Side-chain replacements in a minibinder against ribose 5-phosphate isomerase B

The starting design is a 65-residue, four-helix minibinder that rests against ribose 5-phosphate isomerase B mainly through its first loop, the start of helix 2 and the end of helix 3.

Target sequence: MILYMGADHAGYPLKEFLKNHLAQQGYEILDVGVYSENPADYPDIAHTLTAKLVQETRPALGILICGTGIGMSIAANKRPGIRAANASEPVSAALAREHNNANILCLGARVVGPELARATVEAFLRTGFSHEDRHHRRVQKLELNGGDCASHTD

Starting binder sequence: SIEKEVDKEIKGAMPPGAYAKVMKLLKEGNYVEALKIAIEYMEAVHGEAAKKTVEMFKRMLKAVQ

Predicted starting complex, target first:
């Protein structure tokens, strides 16, 4: 499975820590930056990762990291087809997958330590969407056009 | 039809790019490749949670071969 990873400067050390751990587990890591602790604007990273993820045809998920994870989730959720969950512990991360089919996990490098971040990411990656009809219906309702974007232009 | 049944299962379960690829193949009548891609995605991303869906797609794949 492909794993897109991105961080701003605040998330860069945690991204590198997680990247090393996850590569050893056999994920194909596609790192969209940043590549240093030099200041960066988190929306640029989120928009790059989300643009790649929505066009990806292979099995893929994403991880976005900033200081709190909140800015990343706000920015990422602007793109249709993205469901970014800001979660700081494994239970919320697993439920975001199971109930909401979240495709991006957002982490706060100033909120979680590296071991909690690793556990949270592992729960996110190993939990699948339940496919129960109620969850399927609710996930489909997240898109504003309801799958019929042509009718709002008429 | 196979197209409608597969669409019901993968809509919202796949990102737009992967969803569009599978639906295009189904529309072109390439059911074998469409189902193989859908099975691979569901197993890799959803794992055990998608077991019933994967079994359904595997039955469809066998029926169209």
């Amino acid at each position: 499975m492909i794993l897109y990873m991105g961080a701003d400067h605040a998330g860069y050390p945690l991204k590198e820590f997680l990247k090393n751990h996850l590569a050893q587990q056999g994920y194909e890591i596609l790192d969209v930056g940043v590549y240093s602790e030099n200041p960066a604007d988190y929306p640029d990273i989120a928009h790059t990762l989300t643009a790649k993820l929505v066009q990806e045809t292979r099995p893929a998920l994403g991880i976005l990291i900033c200081g709190t994870g909140i800015g990343m989730s706000i920015a990422a959720n602007k793109r249709p087809g993205i469901r970014a969950a800001n979660a700081s512990e494994p239970v919320s991360a697993a439920l975001a997958r199971e109930h909401n089919n979240a495709n991006i996990l957002c982490l706060g490098a100033r909120v979680v330590g590296p071991e909690l971040a690793r556990a949270t990411v592992e729960a996110f990656l190993r939990t699948g969407f339940s496919h129960e009809d109620r969850h399927h219906r609710r996930v489909q309702k997240l898109e504003l056009n309801g799958g019929d974007c042509a009718s709002h232009t008429d | 039809s196979i197209e409608k049944e597969v669409d019901k299962e993968i809509k919202g379960a796949m990102p737009p790019g992967a969803y569009a690829k599978v639906m295009k193949l189904l529309k072109e009548g390439n059911y074998v490749e469409a189902l193989k891609i859908a099975i691979e995605y569901m197993e890799a991303v959803h794992g055990e949670a998608a077991k019933k869906t994967v079994e359904m797609f595997k039955r469809m794949l066998k029926a169209v071969q």

Every structure and binding outcome here is computed, and none is measured. Residues belong to the binder unless marked as the target's.

In the loop, the K11 backbone hydrogen-bonds to target H136 and Q140, and the G12 backbone to target R83 and N101. In helix 2, G17 and A18 form main-chain hydrogen bonds with target V54 and E56. Y41, A44 and V45 gather around target P59, while H46 reaches target R97, F129 and H131. Each variant is made from, and compared with, the best design so far, called the parent sequence. Only variants with a predicted gain are carried forward.

1. K4→R alters a helix 1 residue with no stable target contact. The replacement is predicted to be neutral. Arginine keeps the positive charge and likewise finds no partner.

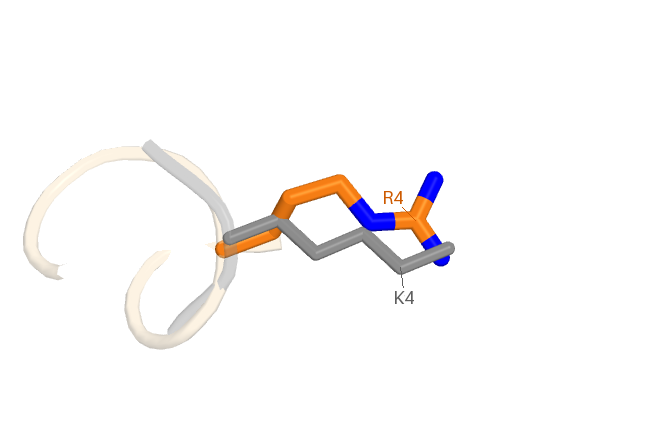
K4→R, with the old side chain gray and the new one orange; target residues, blue in other close-ups, are too distant to appear. These views use one predicted model apiece and draw its polar contacts as dashes; the description keeps to bonds found in a majority of the models.

2. Y41→I + A50→S changes a tyrosine lying against target R58 and P59 and a helix 4 alanine grazing target H131. Predicted affinity falls. I41 reaches only target P59, S50 has no lasting contact, and several contacts shift elsewhere. Losing the broad aromatic ring may be responsible, but the two replacements are not separated.

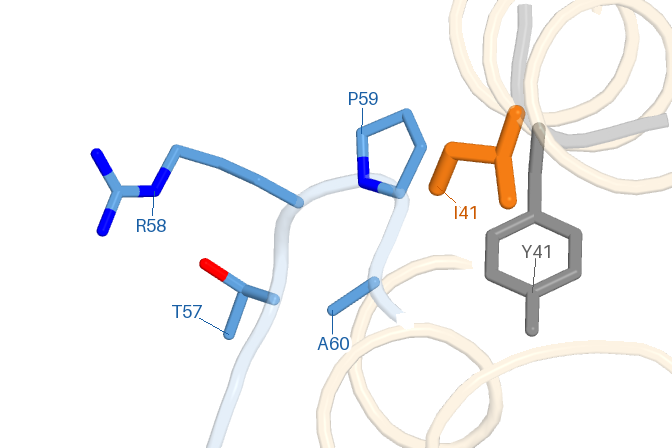
Y41→I beside target T57, R58, P59 and A60.

3. K21→L replaces a helix 2 lysine resting on target T57. Predicted binding is essentially unchanged. Leucine makes the same contact, suggesting that it depends on hydrocarbon packing more than charge.

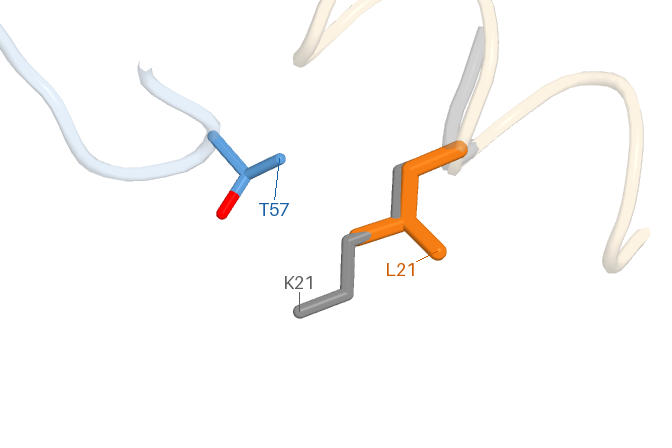
K21→L beside target T57.

4. K11→L + A49→I changes the loop residue whose backbone bonds to target H136 and Q140, and a helix 4 alanine set against target G128. The predicted loss is large, and the binder can no longer be placed reliably. A branched side chain at 49 may crowd the target loop, although either replacement could be the cause.

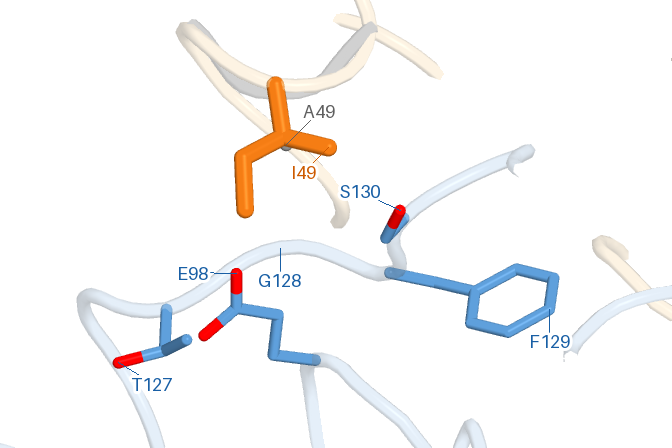
A49→I with target E98 and T127 through S130.

5. H46→T replaces a histidine that hydrogen-bonds to target R97 and the target F129 backbone, and lies against target F129 and H131. The variant is predicted to bind far more weakly, with no dependable bound arrangement. Threonine is probably too short to reproduce the ring's combination of packing and polar contacts.

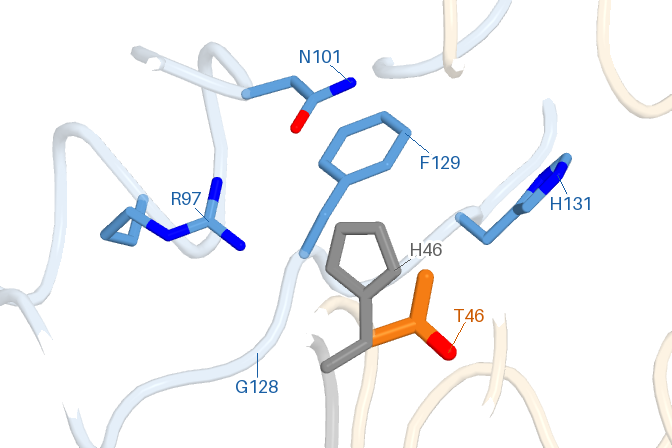
H46→T among target R97, N101, G128, F129 and H131.

6. E9→K + T53→V changes residues in helices 1 and 4 that brush target H136 and H131, respectively. Predicted affinity rises, and both replacements enter the parent sequence. V53 now sits against target H131, while K9 only skims the two target histidines. Exchanging threonine's hydroxyl for a methyl plausibly improves packing on the ring, though the charge reversal at 9 may also contribute.

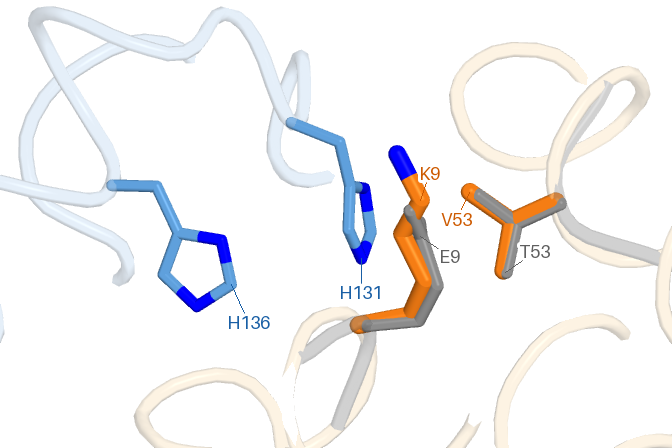
E9→K + T53→V with target H131 and H136.

7. Y19→R + H46→Y alters a helix 2 tyrosine without a stable target contact and the histidine engaging target R97, F129 and H131. Predicted affinity falls sharply. No reliable complex emerges. Position 46 is the likelier cause, given its contacts, but this pair alone cannot establish that.

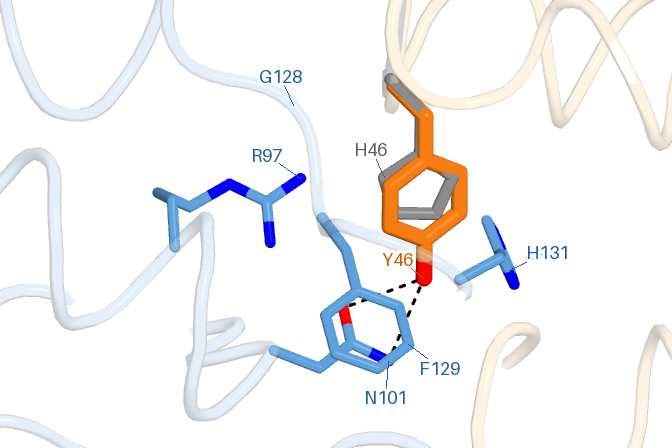
H46→Y with target R97, N101, G128, F129 and H131.

8. H46→Y alone changes that same histidine, leaving Y19 in place. It is predicted to be strongly deleterious, again leaving the binder's placement uncertain. This replacement is therefore sufficient for a large loss. Tyrosine retains a ring but is probably too bulky, with its polar group in a different place.

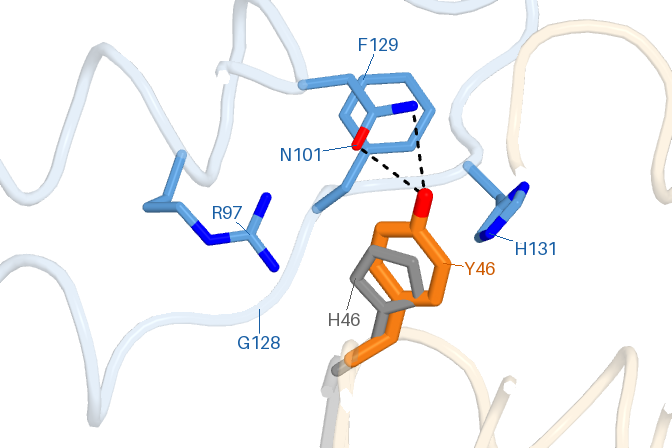
H46→Y near target R97, F129 and H131.

9. K8→F + Y41→S changes a helix 1 lysine grazing target H136 and the tyrosine that, in this parent sequence, leans on target P59. A large predicted loss follows, without a trustworthy model of the contacts. Serine may leave the proline uncovered, consistent with variant 2, but an effect of F8 cannot be excluded.

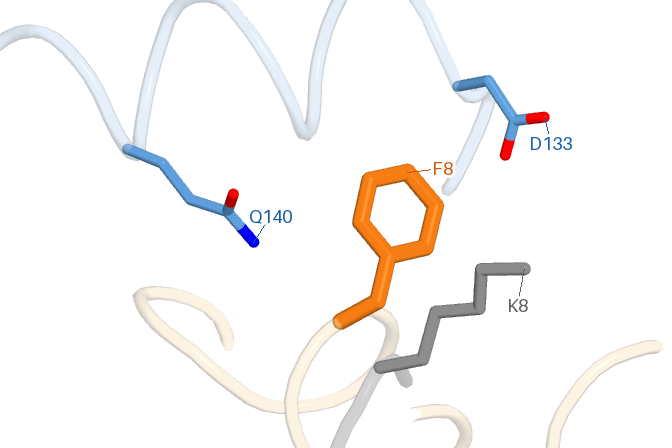
K8→F with target D133 and Q140.

10. G12→Y + Y19→R replaces the loop glycine whose backbone bonds to target N101, along with the noncontacting helix 2 tyrosine. Predicted affinity holds about level. Y12 makes backbone bonds to target R83 and N101 and lies against target V139, Q140 and E143, while R19 remains unengaged. Y41 regains target R58, but K11 loses both backbone bonds, which may offset the added contacts.

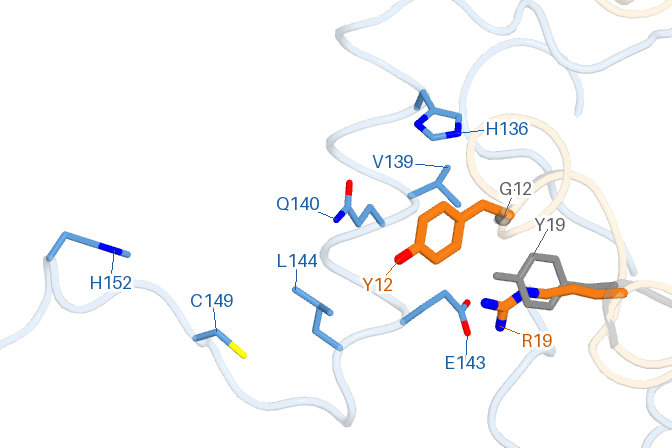
G12→Y + Y19→R with target residues including H136, V139, Q140 and E143.

11. P15→L replaces a loop proline in marginal contact with target L53 and E56. The variant is predicted to bind much more tightly and becomes the parent sequence. L15 nestles against target L53, A60 and N103, apparently filling a largely nonpolar recess that proline scarcely reaches. Y41 and M42 pick up target R58 and H131, respectively. The gain comes despite lost packing at P16 and V45 and loss of the H46 bond to target R97.

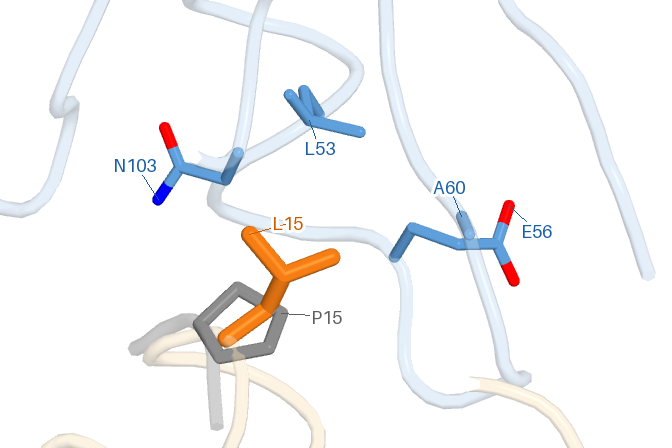
P15→L among target L53, E56, A60 and N103.

12. K9→Q changes the lysine skimming target H131 and H136. Neither gain nor loss is predicted. Glutamine stays equally peripheral, and K11 loses its backbone bond to target H136. A positive charge at 9 thus seems unnecessary.

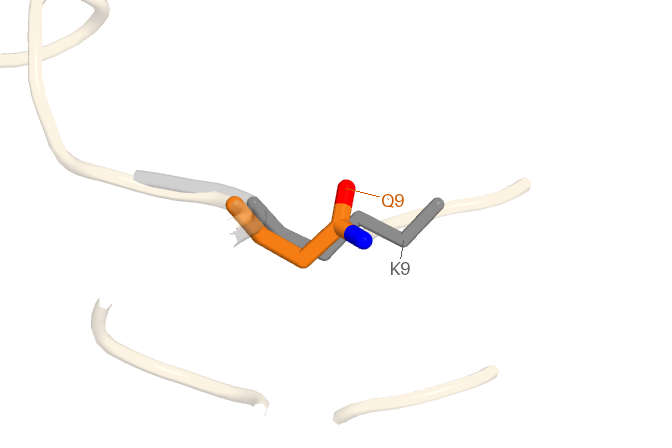
K9→Q, with no target residue near enough to draw.

13. Y41→W + V45→R changes two helix 3 residues touching target P59; Y41 also meets target R58, and the V45 backbone bonds to target R97. Predicted binding is far weaker. W41 keeps the tyrosine's contacts and adds a bond to the target T57 backbone, while R45 engages target M1, L125 and G128. However, A18 loses its bond to target E56, and H46 and A49 lose packing on target H131 and G128. The larger side chains may shift the binder out of register despite the new contacts.

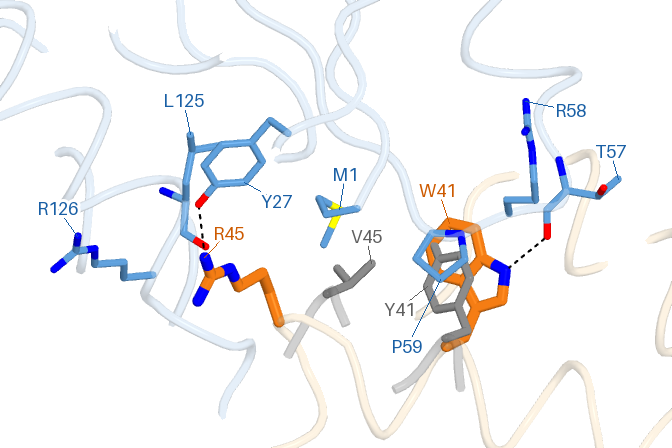
Y41→W + V45→R with target residues including M1, T57, R58, P59 and L125.

14. L15→I + K21→L alters the leucine against target L53, A60 and N103 and the lysine on target T57. The pair is predicted to be neutral. I15 meets target L53 and E56, L21 keeps target T57, and P16 regains target G81. Either leucine isomer appears to suit position 15.

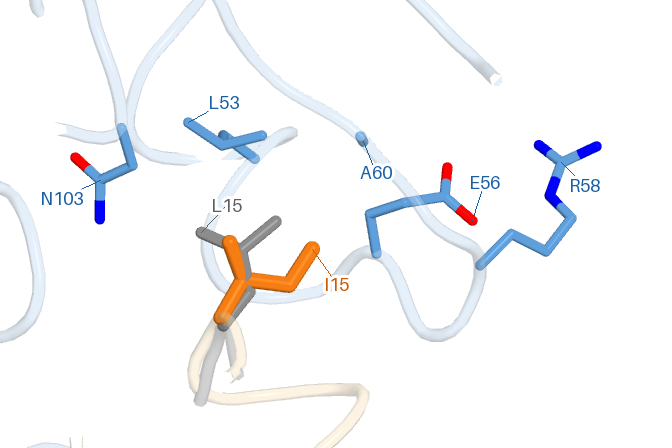
L15→I with target L53, E56, R58, A60 and N103.

15. K58→R changes a helix 4 residue lacking a lasting target contact. Predicted affinity stays about the same. Arginine also remains unengaged, as expected for a conservative replacement outside the interface.

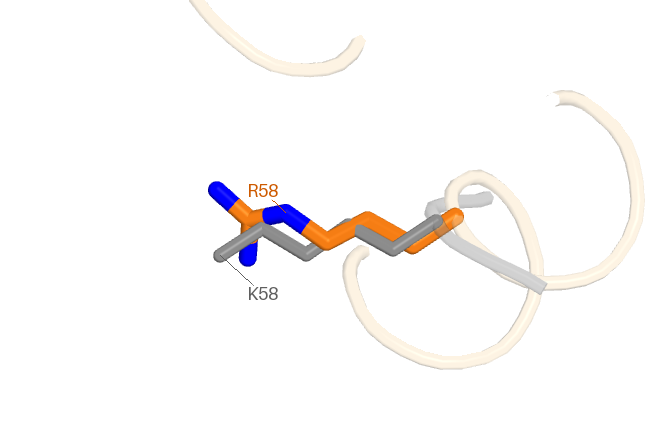
K58→R, with no target residue within drawing range.

16. K11→R replaces the loop lysine whose backbone bonds to target H136. The variant is predicted to bind about as tightly as the parent sequence. Arginine preserves that bond and adds packing against target Q140, which seems to contribute little.

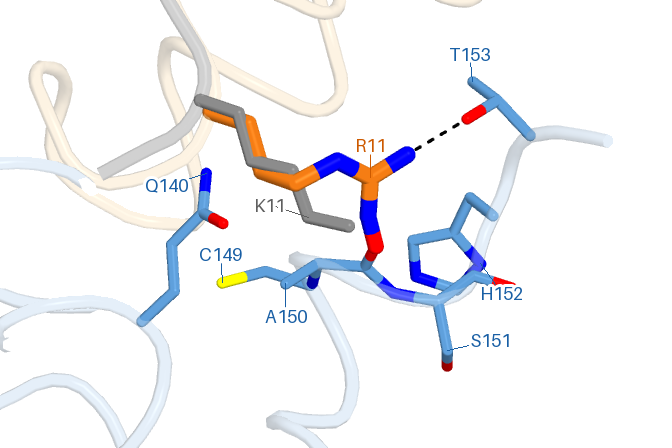
K11→R with target Q140 and C149 through T153.

17. A13→P + A38→T changes a loop alanine lightly touching target N101 and H131 and a helix 3 alanine without a stable target contact. The predicted effect is neutral. P13 settles against target F129 and H136, and T38 remains unengaged. The contacts do not explain why the extra packing brings no benefit.

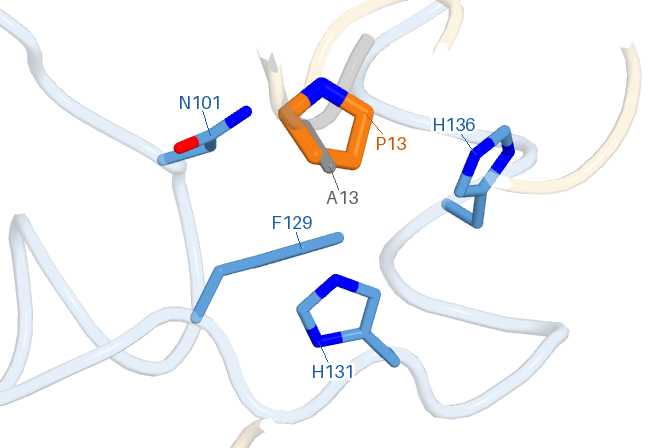
A13→P with target N101, F129, H131 and H136.

18. A13→S adds a hydroxyl to the same alanine beside target N101 and H131. It is predicted to be beneficial and joins the parent sequence. S13 touches and hydrogen-bonds to target H131, and its backbone bonds to target N101. H46 recovers its bond to target R97, while M42 leaves target H131. A small polar side chain probably anchors the loop without crowding it.

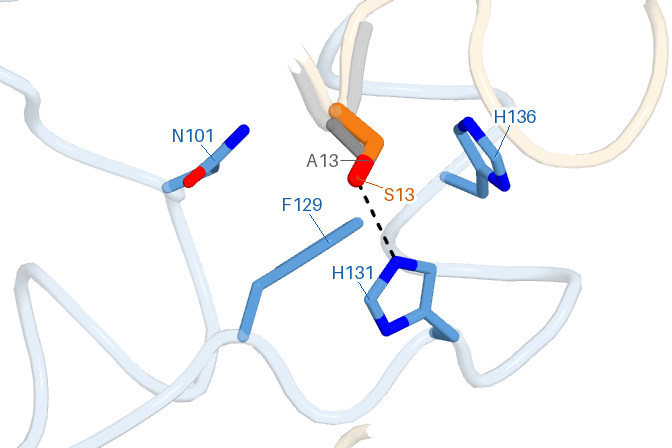
A13→S with target N101, F129, H131 and H136.

The best design carries E9→K + A13→S + P15→L + T53→V and is predicted to bind far more tightly than the starting design.

Final binder sequence: SIEKEVDKKIKGSMLPGAYAKVMKLLKEGNYVEALKIAIEYMEAVHGEAAKKVVEMFKRMLKAVQ

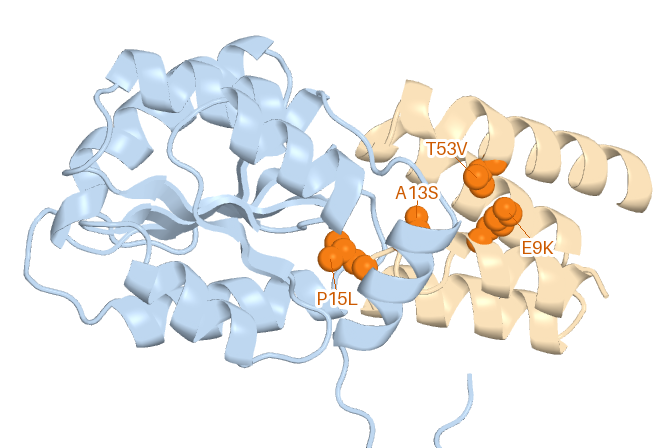
The final complex, with the target pale blue, the binder pale orange and side chains that differ from the start as orange spheres.

The predictions favor a branched aliphatic residue at 15, against target L53, and a small hydrogen-bonding serine at 13, beside target H131. They favor histidine at 46, where both threonine and tyrosine bring large predicted losses. Valine at 53 appears to suit target H131, although its benefit is seen only together with E9→K. Backbone hydrogen bonds from positions 11 to 13, 17 and 18 support these side chains.

On the less certain evidence of paired replacements, the predictions also favor keeping Y41 and a compact V45 around target P59, and a small residue at 49 against target G128. Shrinking 41 or enlarging 45 or 49 therefore looks risky. Exchanging lysine for arginine at 4, 11 or 58 offers no predicted gain, and added contacts need not raise predicted affinity, particularly when existing ones are lost.